Interviewer: The target is a subtilisin inhibitor domain-containing protein from Actinokineospora: MAAEPGASFVLTTQWLNSGNTKAAILNCDPTDGSTHADPQAACDALKSVNADFDALPDTSRPCPYNYDPVVVTAKGDWYGDYVFFTREYSNQCVAIVSSNDVFGY

The starting nanobody, numbered sequentially like the target, is: QVQLVESGGGLVQAGGSLRLSCAASGNIRNIHNMGWYRQTPGSQRELVATIYPDDNNYAGNTNYVDSVKGRFTISGDNAKNTVYLQMSSLKPEDTAVYYCNLLSVSATTGDIENYWGQGTQVTVSS

The predicted pose of the binder on its target:
């Protein structure tokens, strides 16, 4: 069987007004089994900051100004270390852009 | 099959407190979070609070909508598969049917399943 990935996350986005939720699987090294939109790019972004989600760089794309707040979570294992991250953003676009597209799925 | 049963609702005067409980039973797998939602007639359910369990406990992994921050506390007991909502400083606008939710996410496919309780009425009189 294939080896366990070096990192594995369940990523979620929850819209606070409705509670509606989207999820994605992000596996790194290898990315097989990921459901994320661009798993290798997300893994590369996380590697550049050693899974410190607060340190992810902003991707310079514009977002609408609407207030439709979301909470994102990342729960998983980063090369043997448990990681849990959560943060609120003013809308989904801001969550994606502010996380270097890690929460883009 | 998962079943959720809420309890603890009732009538309370403004400024009062209530504690809601939600017991989960059945084949509970891949729990990602549990939460409380509320609904008034003619409106959609809205999120109140979410708790994200981990291997150790629920502490520190919570989220609240702004209207309840500082007044409501969500907590959990993994051994009983039960979450609680401690409501303090209740206001008439907190009057609603409160629903428990369990969200599971498959760690291999990312598939989401939502399970809902039947609701418990909270009424806050002025």
């Amino acid at each position: 069987m294939a080896a366990e990935p070096g990192a594995s996350f369940v990523l979620t986005t929850q819209w606070l007004n409705s509670g509606n939720t989207k999820a994605a699987i992000l596996n790194c090294d290898p990315t097989d089994g990921s459901t994320h939109a661009d798993p290798q790019a997300a893994c590369d972004a996380l590697k550049s900051v050693n899974a410190d989600f607060d340190a992810l760089p902003d991707t310079s794309r514009p977002c609408p100004y609407n207030y439709d707040p979301v909470v994102v979570t990342a729960k998983g294992d980063w090369y043997g270390d448990y990681v849990f991250f959560t943060r609120e953003y003013s809308n989904q676009c801001v969550a994606i852009v502010s996380s270097n597209d890690v929460f883009g799925y | 099959q998962v079943q959720l049963v809420e309890s603890g609702g009732g009538l309370v005067q403004a400024g009062g407190s209530l504690r809601l409980s939600c017991a989960a039973s059945g084949n509970i797998r891949n729990i990602h979070n549990m939460g409380w939602y509320r609904q008034t007639p003619g409106s959609q359910r809205e999120l109140v609070a979410t708790i994200y369990p981990d291997d150790n406990n629920y502490a520190g992994n919570t989220n609240y909508v702004d209207s309840v921050k500082g007044r409501f506390t969500i907590s959990g007991d993994n051994a009983k598969n039960t979450v609680y909502l401690q409501m303090s400083s209740l206001k008439p606008e907190d009057t609603a049917v409160y629903y428990c939710n369990l969200l599971s996410v498959s760690a291999t496919t990312g598939d989401i399943e939502n399970y809902w309780g039947q609701g418990t009425q909270v009424t806050v009189s002025s």

Designer: All structures and binding outcomes here are computed predictions, not measurements.

Interviewer: What is expected of Y52->F and D54->E in the binder's CDR2, with T108->L in CDR3?

Designer: Binding is likely impaired relative to the start. F52 keeps the ring against target T73 and F84 and adds K75. But the longer E54 gives up packing on target Y82, and L108 loses a faint touch on target I25 and G33. The lost packing may matter, though no swap is isolated.

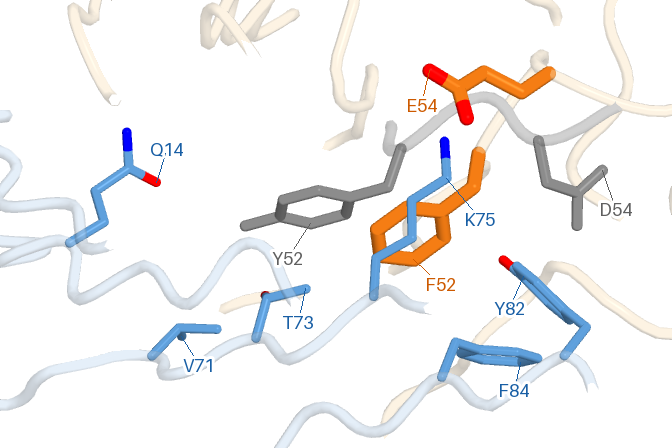
Y52->F and D54->E near target T73, K75, Y82 and F84, with old side chains gray, new ones orange and target residues blue. Each close-up shows one of several predicted models, with close polar atoms joined by dashes; some don't hold up in repeat predictions, and the text doesn't count them.

Interviewer: Is H32->F in CDR1, with T108->E and G110->I in CDR3, an improvement?

Designer: No, a predicted regression. H32 rests on target T12, whereas F32 also covers V10, T73 and K75, and I110 reaches target T35. However, E108 finds no stable partner, binder D54 leaves target Y82, and binder I112 leaves target T21 and K22. The added bulk may gain local packing at the expense of the fit elsewhere.

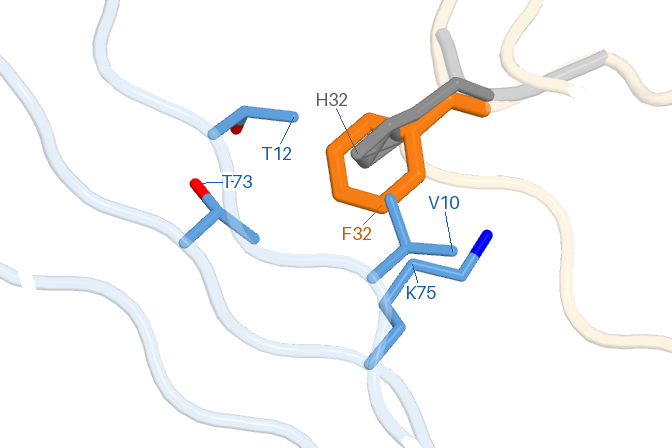
H32->F beside target V10, T12, T73 and K75.

Interviewer: Would D54->E, with L103->P in CDR3, be expected to raise or lower binding?

Designer: Neither, most likely, so the start remains the running best. E54 trades target Y82 for F84, and proline sits against target T21 as leucine does. Binder N33 gains a hydrogen bond to target Q14 while framework Y37 loses its own, and binder P53 loses a backbone bond to target K75. Gains and losses may roughly cancel.

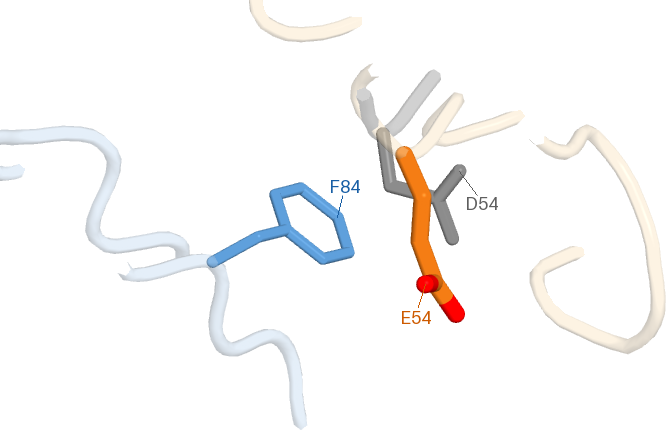
D54->E near target F84, with the old binder laid onto the new pose.

Interviewer: Consider D54->L, with S106->Y in CDR3. Does that raise, lower or preserve modelled binding?

Designer: It lowers predicted binding. L54 still lies against target Y82, and Y106 only grazes target I25, just like the serine. The contacts don't explain the drop.

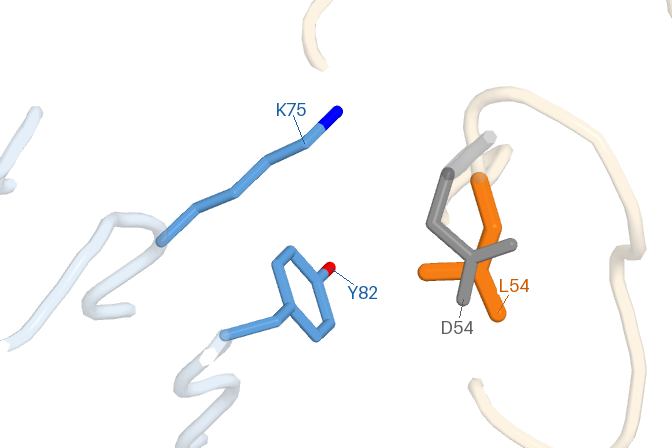
D54->L beside target K75 and Y82.

Interviewer: Does a design with Y52->Q and D55->N, both in CDR2, retain less computed affinity?

Designer: No, it is predicted to hold more, and becomes the running best. Q52 keeps the packing on target T73 and F84, so a ring seems unnecessary there. D55 has no stable partner, but neutral N55 takes over target Y82 from binder D54. In CDR1, H32 and N33 gain hydrogen bonds to target T12 and Q14, respectively, suggesting that part of the benefit lies in how the neighboring loop sits.

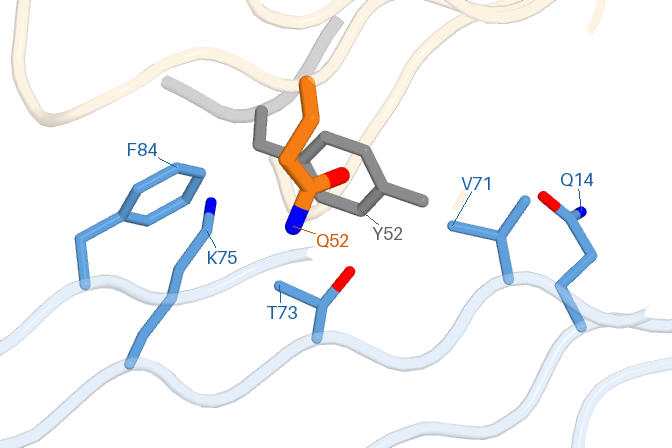
Y52->Q among target Q14, V71, T73, K75 and F84.

Interviewer: Are N33->Q and G110->L expected to weaken or strengthen that design's association with the target?

Designer: They weaken it greatly in the prediction. Glutamine, one carbon longer, loses the hydrogen bond to target Q14. Where glycine only skims the target, L110 presses on A23, A24, I25 and T35. The binder shifts, and its H32 loses the bond to target T12. Either larger side chain could be pushing it out of place.

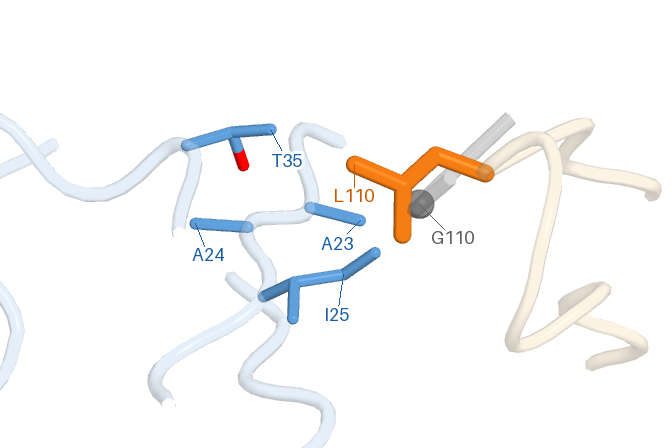
G110->L beside target A23, A24, I25 and T35.

Interviewer: What is the expected outcome of P53->L in CDR2 with L103->F?

Designer: Binding is likely much impaired. P53 brushes target K75 and F84, and L53 only K75. F103 stays on target T21. An aromatic ring might fit poorly there, but such small contact changes don't account for so large a loss.

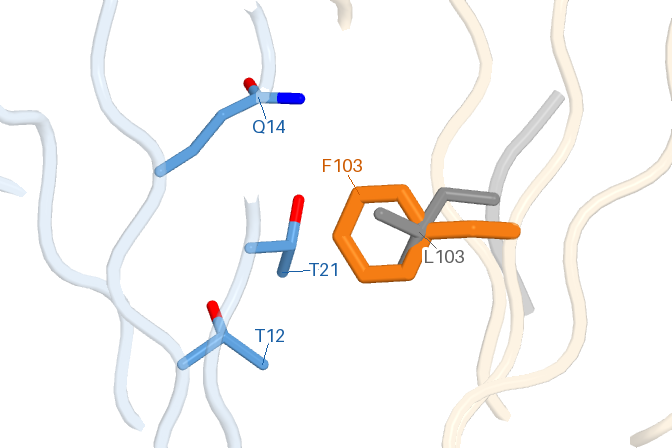
L103->F near target T12, Q14 and T21.

Interviewer: Does H32->E with P53->I improve modelled binding?

Designer: Yes, a predicted improvement, and both swaps carry forward. E32 keeps histidine's hydrogen bond to target T12 and its backbone bond with K75, then adds a hydrogen bond to T73 and a salt bridge with K75. A carboxylate suits this patch of two hydroxyls and a positive lysine. I53 also forms a backbone bond to target K75, while binder D54 and A59 settle on target Y82 and F84. The salt bridge is a plausible cause, but either swap could contribute.

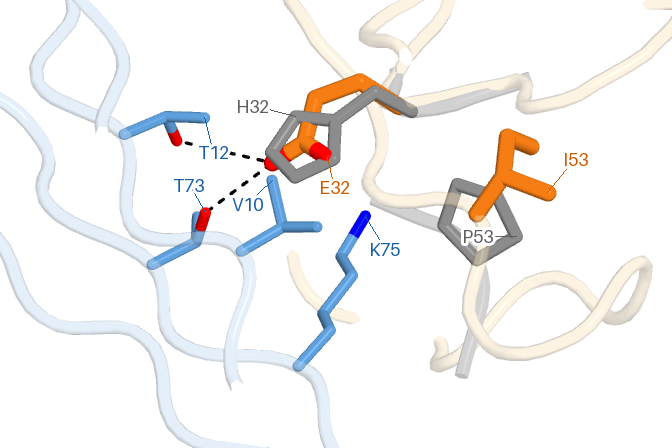
H32->E and P53->I with target V10, T12, T73 and K75.

Interviewer: Relative to this running best, would E32->G and D54->S be predicted to raise or lower binding?

Designer: Lower it sharply, most likely. No reliable bound arrangement emerges, so I can only describe what is removed. Glycine deletes the carboxylate that engages target T12, T73 and K75. Serine shortens a side chain that hydrogen-bonds to target Y82 and rests against F84. Disturbing both sites probably costs too much.

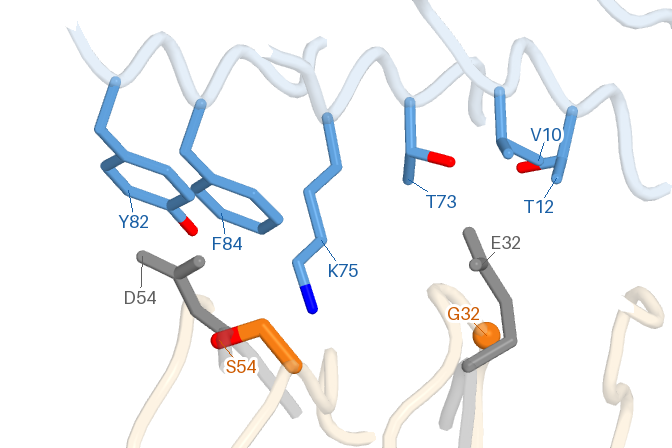
E32->G and D54->S with target T12, T73, K75, Y82 and F84.

Interviewer: Consider I31->A in CDR1, Y58->F in CDR2 and T108->V in CDR3. What happens to binding?

Designer: It is predicted to rise, making this the running best. A31 loses a glancing contact with target K75, position 58 has no lasting contact either way, and V108 skims target I25 and G33 as threonine does. Direct contacts don't explain the gain; an effect on loop shape is only a possibility.

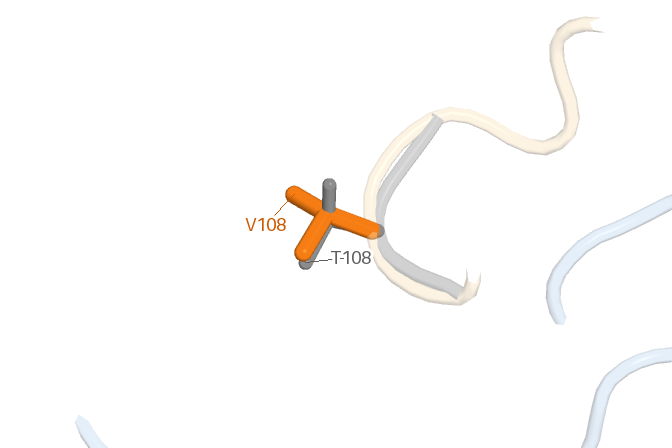
T108->V, with no target residue close enough to be drawn.

Interviewer: Does the design with I53->K and, in CDR3, I112->K retain less predicted affinity?

Designer: Yes, far less is expected, and the binder cannot be placed with confidence. In the running best, I53 bonds through the backbone to target K75, and I112 lies across target T21, K22 and A23. Each swap would bring a positive charge near a target lysine, so repulsion is a reasonable inference.

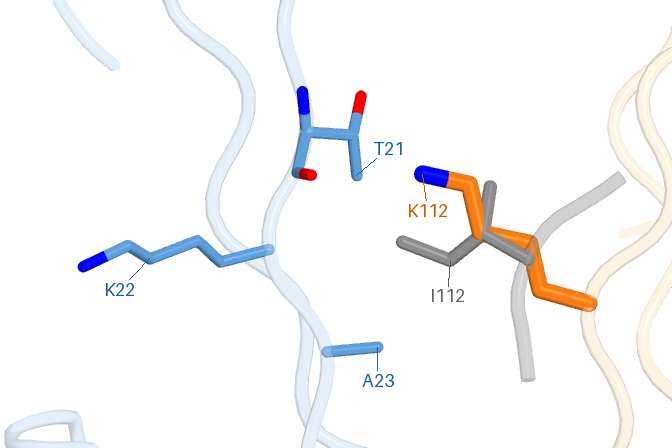
I112->K near target T21, K22 and A23, with the variant laid onto the earlier design's pose.

Interviewer: How should I53->P with V108->G compare with the running best?

Designer: It likely binds far worse. The backbone bond between position 53 and target K75 survives, and G108 merely loses a light touch on target I25. The larger change is at binder E32, which loses its packing on target T12, its hydrogen bond to T73 and its backbone bond with K75. Proline restricts a backbone and glycine loosens one, so either might alter how the loops sit.

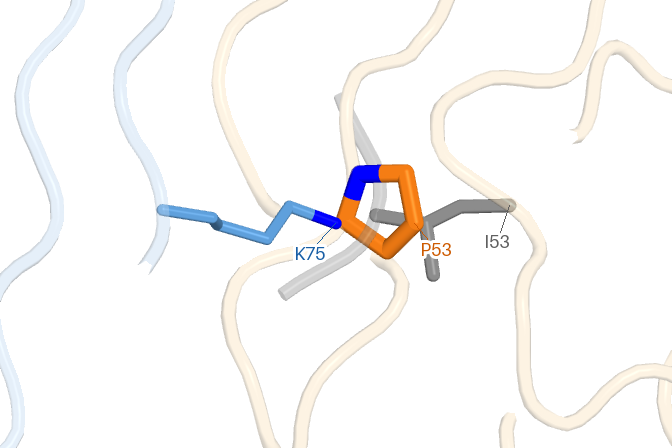
I53->P beside target K75.

Interviewer: Is I53->M, with A107->S in CDR3, an improvement?

Designer: No, modelled binding is neither better nor worse, and the running best stays. M53 keeps the backbone bond to target K75, and S107, like alanine, just reaches target V10 and I25. Position 53 appears to tolerate another uncharged, hydrophobic side chain.

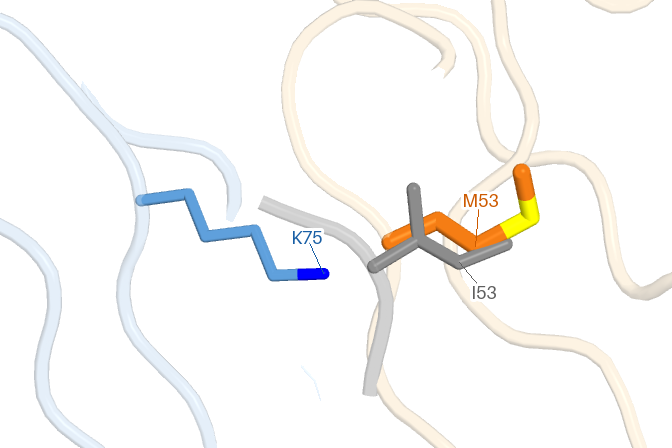
I53->M beside target K75.

Interviewer: Would N55->L and L103->E be expected to raise or lower binding?

Designer: Lower it, most likely by a lot. L55 sits more closely on target Y82 than asparagine does, and E103 replaces packing on target T21 with a hydrogen bond. Yet binder E32 loses hydrogen bonds to target T73 and K75, and binder N33 loses its bond to target Q14. New bonds from binder Q52 to target T73 and T86 apparently don't compensate. Stripping water from a charge at 103 may cost more than its bond repays.

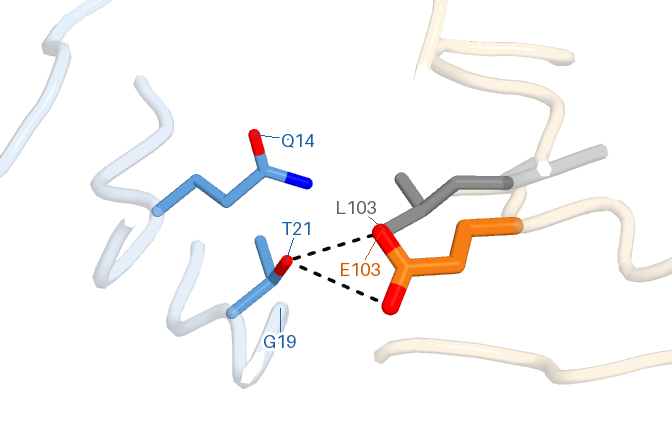
L103->E near target Q14, G19 and T21.

Interviewer: Take L103->W with I112->R. Is computed binding raised, lowered or preserved?

Designer: The prediction is a steep fall. W103 extends from target T21 to T12, and R112 keeps isoleucine's packing while adding hydrogen bonds to target T21. Meanwhile, binder E32 loses its packing and backbone bond with target K75, and binder Q52 leaves target F84. Bulkier CDR3 residues may lever the other loops away.

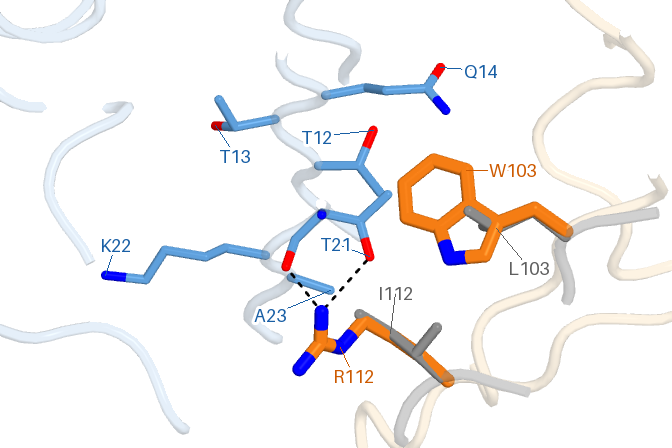
L103->W and I112->R near target T12, Q14, T21, K22 and A23.

Interviewer: Do E32->L, D54->R and G110->H weaken or strengthen the modelled association?

Designer: They are predicted to weaken it severely, leaving no dependable model of the complex. Leucine cannot form glutamate's salt bridge with target K75. Arginine reverses the charge beside target Y82 and F84, and histidine adds bulk near target A23 and I25. Any of these could contribute.

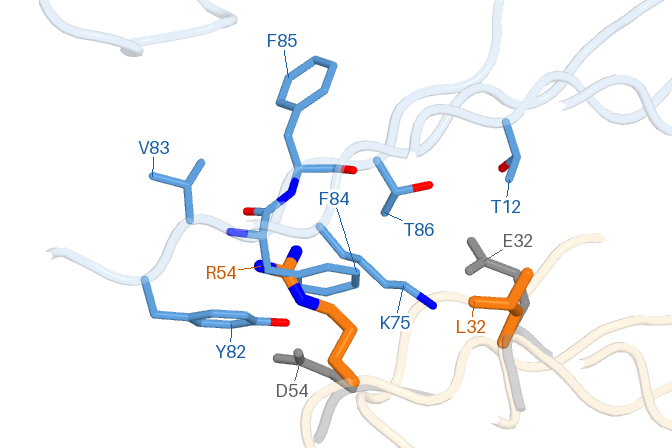
E32->L and D54->R near target T12, K75, Y82 and F84, with the variant laid onto the earlier design's pose.

Interviewer: Which design is best overall?

Designer: The one carrying I31->A, H32->E, Y52->Q, P53->I, D55->N, Y58->F and T108->V. Its interface is confidently modelled, and its predicted binding is far better than the start's. Its sequence is: QVQLVESGGGLVQAGGSLRLSCAASGNIRNAENMGWYRQTPGSQRELVATIQIDNNNFAGNTNYVDSVKGRFTISGDNAKNTVYLQMSSLKPEDTAVYYCNLLSVSAVTGDIENYWGQGTQVTVSS

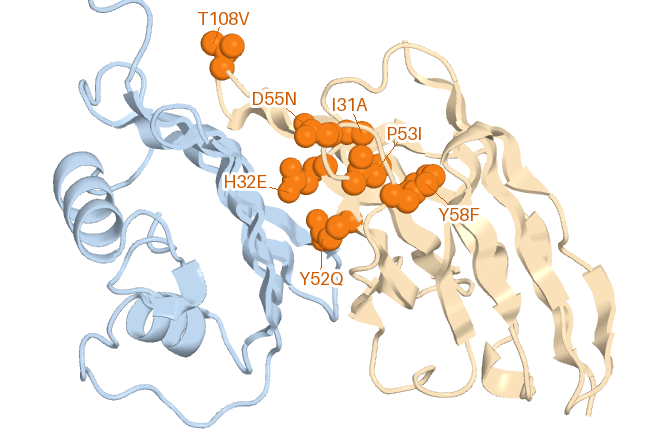
The final complex, with the target pale blue, the binder pale orange and side chains that differ from the start as orange spheres.

Interviewer: What does this target want from a binder?

Designer: The predictions favor polar contacts across its exposed strands, flanked by moderately sized hydrophobic side chains. In CDR1, that means glutamate at 32 for target T73 and K75, and asparagine at 33, which joins framework Y37 in bonding to target Q14. In CDR2, they favor glutamine at 52 and aspartate at 54 against target F84 and Y82, with isoleucine or methionine at 53 and asparagine at 55.

In CDR3, L103, V105 and I112 cover target V10 and the stretch from T21 to A23. The framework contributes too: L47 meets target L16 and G19, N61 meets target F84 and T86, and N63 bonds to target E88.

The predictions disfavor designs that remove the acids at 32 and 54, put positive charge at 53, 54 or 112, place an aromatic or acidic residue at 103, or enlarge G110. Because the swaps come in groups, these single-position preferences are inferences. Above all, the predictions favor keeping the bonds around binder E32 and N33 over adding contacts elsewhere.